The target is a GCN5-related N-acetyltransferase from Puniceispirillum.

Target sequence: MPLMSLITLAPAHEAAIADLDASLFERPFTADALASLFASPAFTGYALVDEAGDIMSYILMNQVLDEAEILSLGTARAEQAKGHACQLLNDTCAVLLERGVCRIYLDVAEANRPARALYARCGFVESGRRLGYYGTAPHRQDAIIMSKALKGIR

Starting minibinder sequence: MKLSRPPEDEEDEKKYLEAIKAIIKRANKEIAGKDLSDEEKAKIAKRIVEEEVKKYFKDFGLKIEEKELPGRVLLNISFPYPNFAIMIYLR

All structures and effects on binding described here are computed predictions, not measurements.

## Variant 1

Q: Binder E13 touches target A10, P11 and A12, and binder L74 rests on target V95 and E98. Binder Y89 pairs with the target backbone at M4, contacts target L48 and Q87, and hydrogen-bonds to target D91. What do E13Q, L74V and Y89E do?

A: The variant comes out far behind the starting design in the prediction and has no reliable placement on the target. Y89E is a plausible cause, since it removes an aromatic ring and puts a negative charge beside target D91.

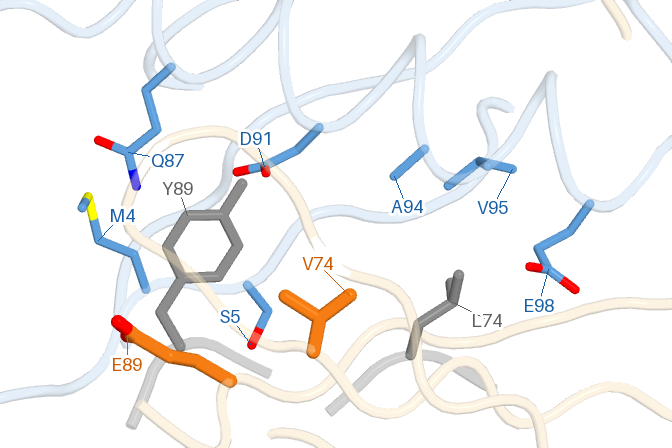
Y89E and L74V are overlaid on the earlier pose near target M4, D91 and V95, with old side chains gray, new ones orange and target residues blue. Only one of the repeated predictions is pictured each time, with dashes for its possible hydrogen bonds; a bond that most other predictions lack is treated as absent in the text.

## Variant 2

Q: Binder I31 touches target L3, the backbone of binder F84 bonds to target R99, and binder A85 pairs with target T8 while contacting target V95. How does the starting design fare with I31D, F84L and A85K?

A: It falls far behind in the prediction, with no dependable bound structure. Lysine may not fit the alanine's space, and aspartate is a poor partner for the target's leucine.

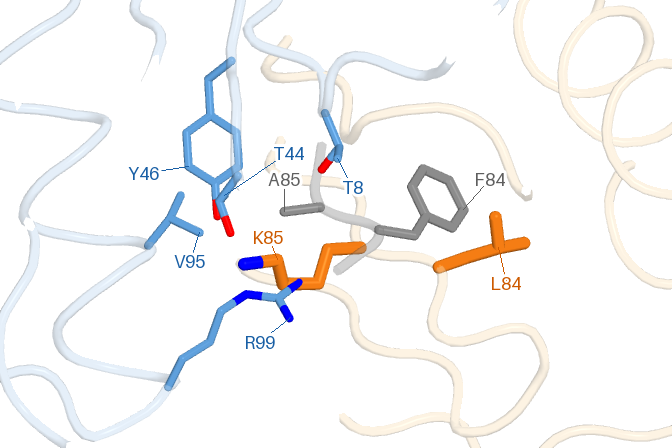
A85K and F84L are overlaid on the earlier pose near target T8, V95 and R99.

## Variant 3

Q: Binder loop residue S4 has no lasting contact. In the binder's first helix, E13 meets target A10 to A12, and I24 touches target E51. What follows from S4T, E13Q and I24L?

A: This variant comes out ahead in the prediction and becomes the best design so far, carrying all three mutations forward. L24 rests on target V49, Q13 keeps target P11 and A12, and T4 grazes target T8, T44 and R99. Binder P6 and L17 gain contacts with target A10 and H13, respectively. Giving position 24 a hydrophobic partner may help, though no mutation is tested alone.

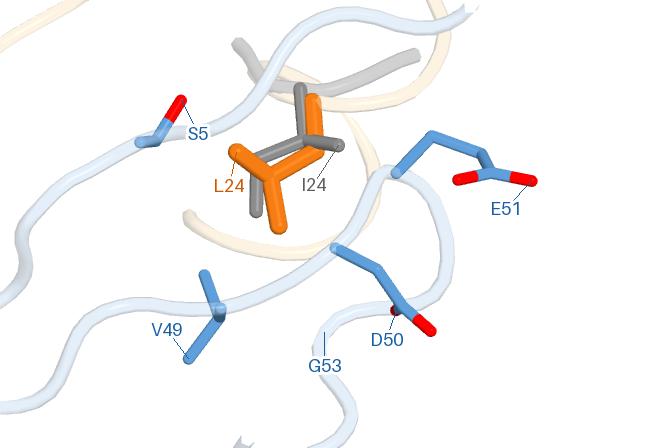
I24L is shown with target S5, V49 and E51.

## Variant 4

Q: Binder Q13 hydrogen-bonds to the backbone of target A12, binder R72 forms a salt bridge with target D91, and binder F84 now lies against target T8. What about Q13M, R72Y and F84V?

A: The prediction puts this variant far behind the best design so far and cannot place it reliably. Lost polar interactions may be responsible: methionine cannot replace glutamine as a side-chain hydrogen-bond donor, and tyrosine lacks arginine's charge.

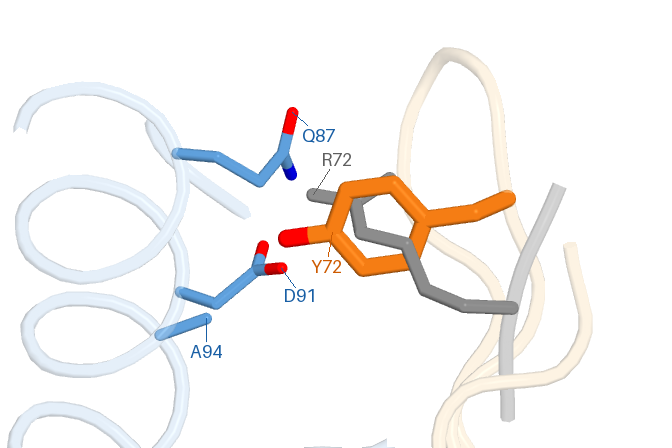
R72Y is overlaid on the earlier pose near target Q87, D91 and A94.

## Variant 5

Q: Binder Y16 hydrogen-bonds to the backbone of target T8, binder L74 touches target V95, and binder Y89 hydrogen-bonds to target Q87 and D91. How do Y16Q, L74M and Y89F compare?

A: They come out far behind in the prediction. The binder shifts, and Q16 and M74 hold no steady contacts. F89 keeps its backbone pairing with target M4 and still touches target L48, but has no hydroxyl to offer. The tyrosines' hydrogen bonds may help hold the binder in position.

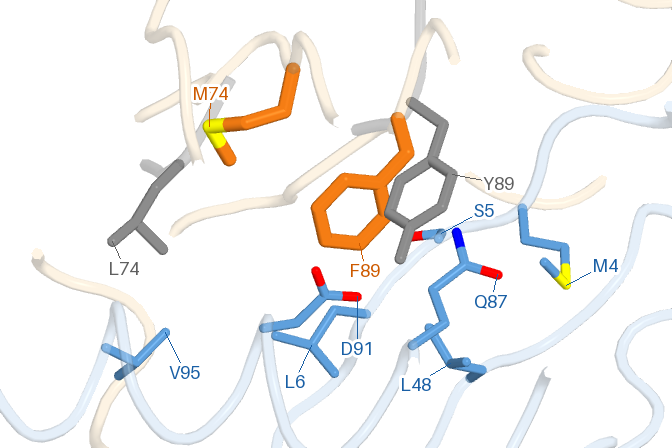
Y89F and L74M are shown with target M4, L48, D91 and V95.

## Variant 6

Q: Binder K2 has no stable contact, binder A32 touches target L3, and binder K67 only brushes target E98. What happens with K2Y, A32Y and K67N?

A: The result is far behind in the prediction, and no trustworthy complex emerges. Tyrosine might crowd target L3 where alanine fits, but these modest contacts do not clearly explain so large a drop.

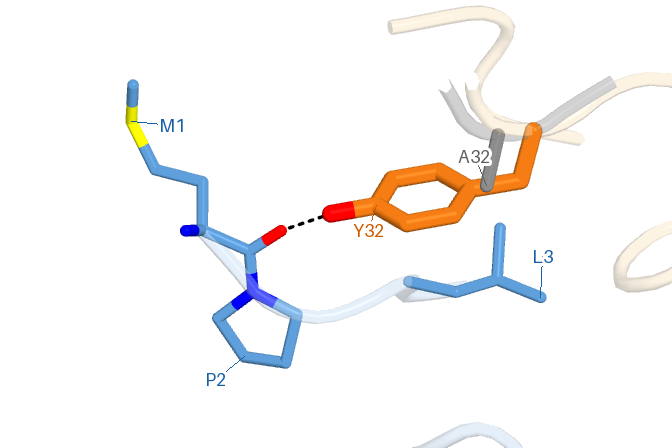
A32Y is shown with target M1, P2 and L3.

## Variant 7

Q: Binder K25 and K67 lightly touch target E51 and E98, respectively, and binder F84 rests on target T8. Where do K25Y, K67R and F84Q leave the design?

A: They leave it far behind in the prediction. R67 makes a salt bridge with target E98, and Y25 still grazes target E51, but the binder shifts and Q84 meets target A10. Binder Y16 loses its bond to target T8, and binder I20 leaves target I7. A polar residue at 84 may unsettle this packing.

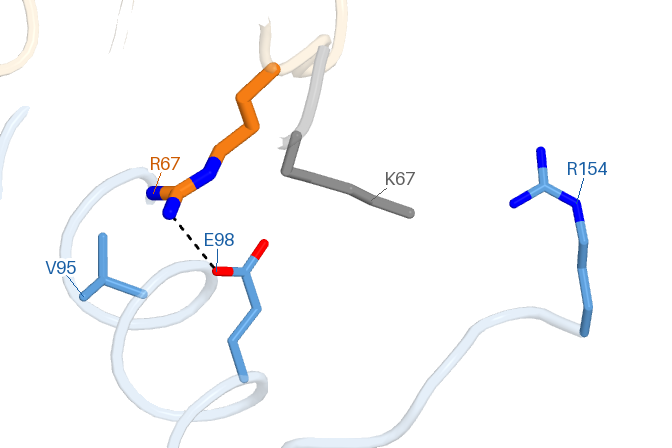
K67R is shown with target V95, E98 and R154.

## Variant 8

Q: Binder E8 has no regular partner, and binder N28 bonds to the backbone of target L3 and touches target E51. Binder M87 pairs with target L6 and contacts target D91. What is the effect of E8K, N28H and M87I?

A: The prediction places the variant ahead, so all three mutations join the best design so far. I87 keeps the backbone pairing and adds packing against target L6 and V95. H28 touches target E51, K8 grazes target A39, and binder L3 gains contacts with target Q63 and R99. Beta-branched isoleucine suits a strand and may fill this hydrophobic patch better, although its share of the gain is unknown.

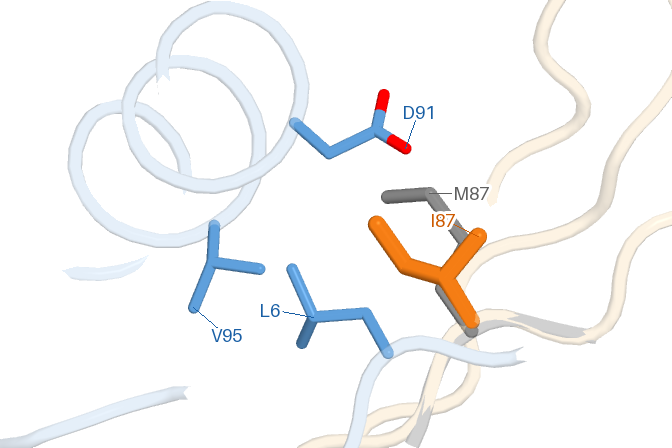
M87I is shown with target L6, D91 and V95.

## Variant 9

Q: Binder R5 makes no steady contact, binder K8 skims target A39, and binder I86 sits against target I7. What do R5I, K8M and I86M bring?

A: The variant comes out behind in the prediction. M86 only brushes target L6 and I7, M8 grazes target A10, and I5 finds no partner. Binder L3 and T4 also lose contacts. Looser packing along both the strand and the N-terminal loop is a likely reason.

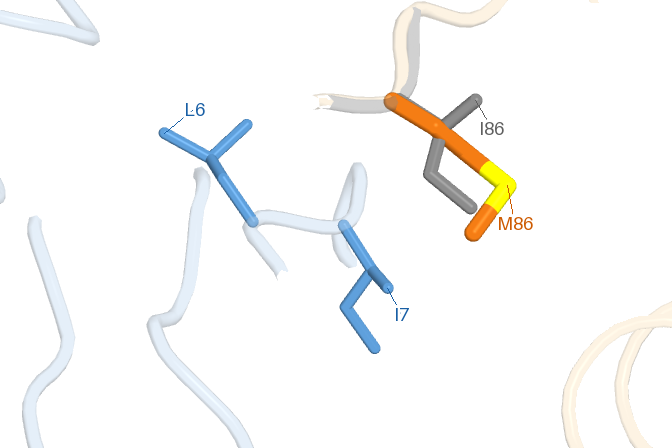
I86M is shown with target L6 and I7.

## Variant 10

Q: The backbone of binder K2 now bonds to target Q63. Binder L17 touches target A12 and H13, and binder I87 meets target L6, D91 and V95. How do K2I, L17Y and I87V fare?

A: They land far behind in the prediction, with the binder's position uncertain. Valine may underfill the space at 87, or tyrosine may be too bulky at 17.

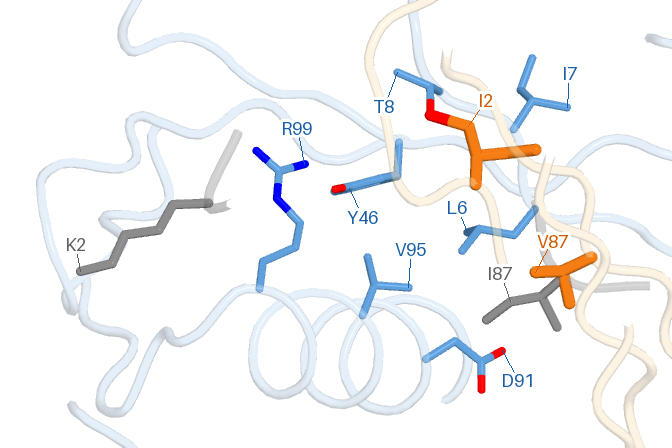
I87V and K2I are shown with target L6, D91, V95 and R99.

## Variant 11

Q: Binder L3 and F84 touch target Q63 and T8, respectively, and both bond through their backbones to target R99. Binder L90 grazes target L3. What comes of L3F, F84L and L90F?

A: The variant is about level in the prediction and is not carried forward. The binder shifts, F3 and F90 lack steady contacts, and L84 just reaches target T8. New packing of binder L24 against target S5 and I7 may compensate. F84L alone therefore seems unlikely to explain variant 2.

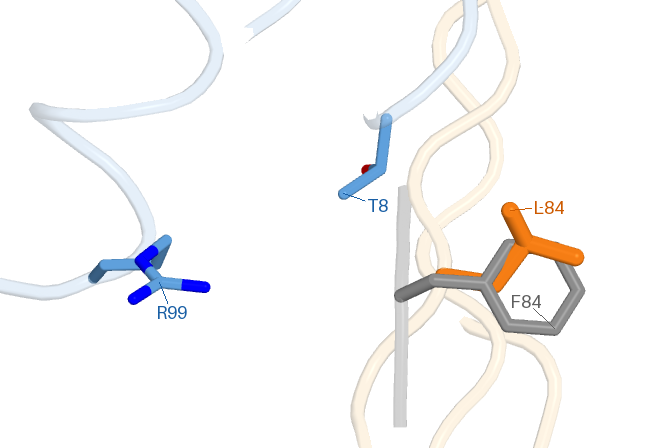
F84L is shown with target T8 and R99.

## Variant 12

Q: Binder Y16 contacts target T8 and A10, binder H28 touches target E51, and binder Y89 sits among target M4, L48, Q87 and D91. What happens with Y16I, H28Y and Y89L?

A: In the prediction this variant trails far behind, without a credible bound arrangement. Aliphatic side chains cannot supply the tyrosines' hydroxyl bonds, a possible cause that also fits variant 5.

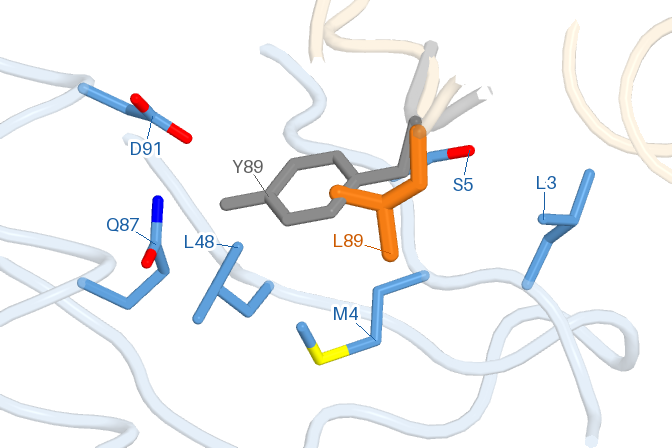
Y89L is overlaid on the earlier pose near target M4, L48, Q87 and D91.

## Variant 13

Q: Binder T4 touches target T8 and hydrogen-bonds to target Y46. Binder L24 rests on target V49, and binder I87 on target L6, D91 and V95. How do T4L, L24M and I87L compare?

A: They come out behind in the prediction. M24 spreads across target L3, M4, S5, V49 and E51, while binder I31 and A32 lose target L3. L4 touches target R99 and lacks threonine's hydrogen bond. L87 keeps its backbone pairing but packs only against target D91. These losses seem to outweigh methionine's wider reach.

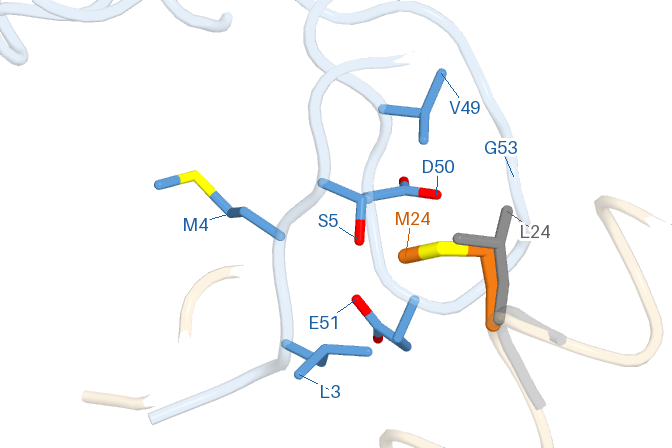
L24M is shown with target L3, M4, S5, V49 and E51.

## Variant 14

Q: Binder L17 lies against target A12 and H13, binder A32 touches target L3, and binder N83 hydrogen-bonds to target R99. What do L17I, A32S and N83S do?

A: The prediction shows little change, and the best design so far stays. I17 and S32 keep the same partners, while S83 only skims target R99. Binder L3 and T4 lose hydrogen bonds, but the preserved packing may be enough to offset that.

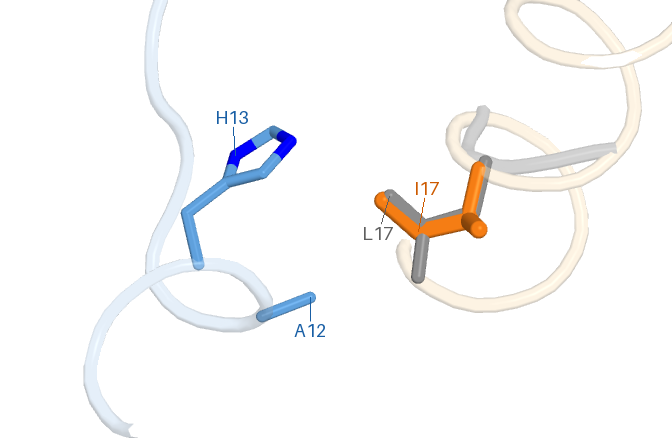
L17I is shown with target A12 and H13.

## Variant 15

Q: Binder K2 bonds through its backbone to target Q63, binder L24 touches target V49, and binder I31 meets target L3. What results from K2E, L24M and I31V?

A: The variant ends up far behind in the prediction. M24 again reaches widely, but V31 loses target L3 and E2 only grazes target R99. Binder L3 and F84 lose their backbone bonds to that arginine. The shorter side chain at 31 and a disturbed N-terminus may both contribute.

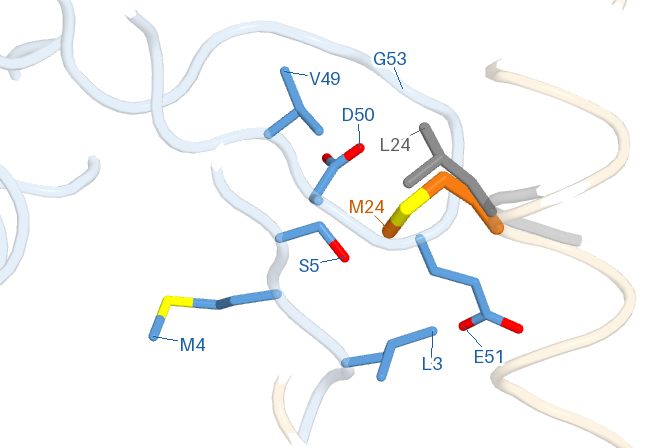
L24M is shown with target L3, S5, V49 and E51.

## The best design overall

Variant 8 is the overall best and comes out far ahead of the starting design in the prediction. It carries S4T, E8K, E13Q, I24L, N28H and M87I.

Final sequence: MKLTRPPKDEEDQKKYLEAIKAILKRAHKEIAGKDLSDEEKAKIAKRIVEEEVKKYFKDFGLKIEEKELPGRVLLNISFPYPNFAIIIYLR

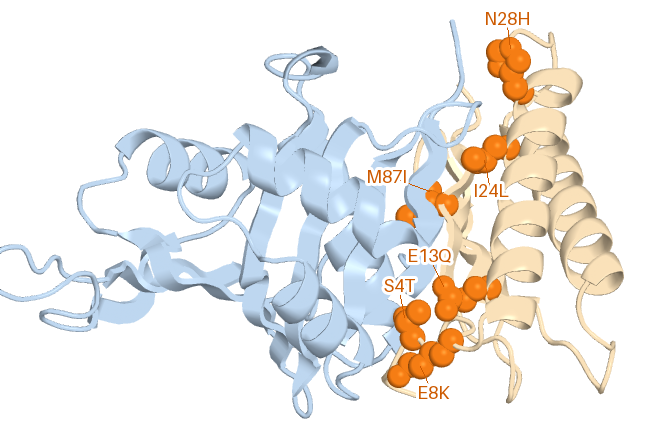
The final complex is shown with the target pale blue, the binder pale orange and the side chains that differ from the start as orange spheres.

## What this target wants

The predictions favor a binder strand whose positions 85, 87 and 89 pair with the backbone of target T8, L6 and M4. Because mutations come in groups, the side-chain preferences are inferences. Along that strand they point to a hydrophobic residue at 84, a small one at 85, isoleucine at 86 and 87, and tyrosine at 89 to hydrogen-bond with target Q87 and D91.

On the binder's first helix, the favored design uses Q13 and Y16 to bond to the target backbone, and aliphatic residues at 17, 20, 24 and 31 to cover target H13, I7, V49 and L3, respectively. Binder K67 and R72 supply positive charges opposite target E98 and D91, binder L74 covers target V95, and binder T4 hydrogen-bonds to target Y46.

The predictions disfavor variants that replace the binder's Y16, Y89 or R72, add charge at 31 or 85, shorten I31, or put methionine at 24 despite its extra contacts. Every variant replacing binder K2 also falls far behind, for reasons the contacts leave unclear.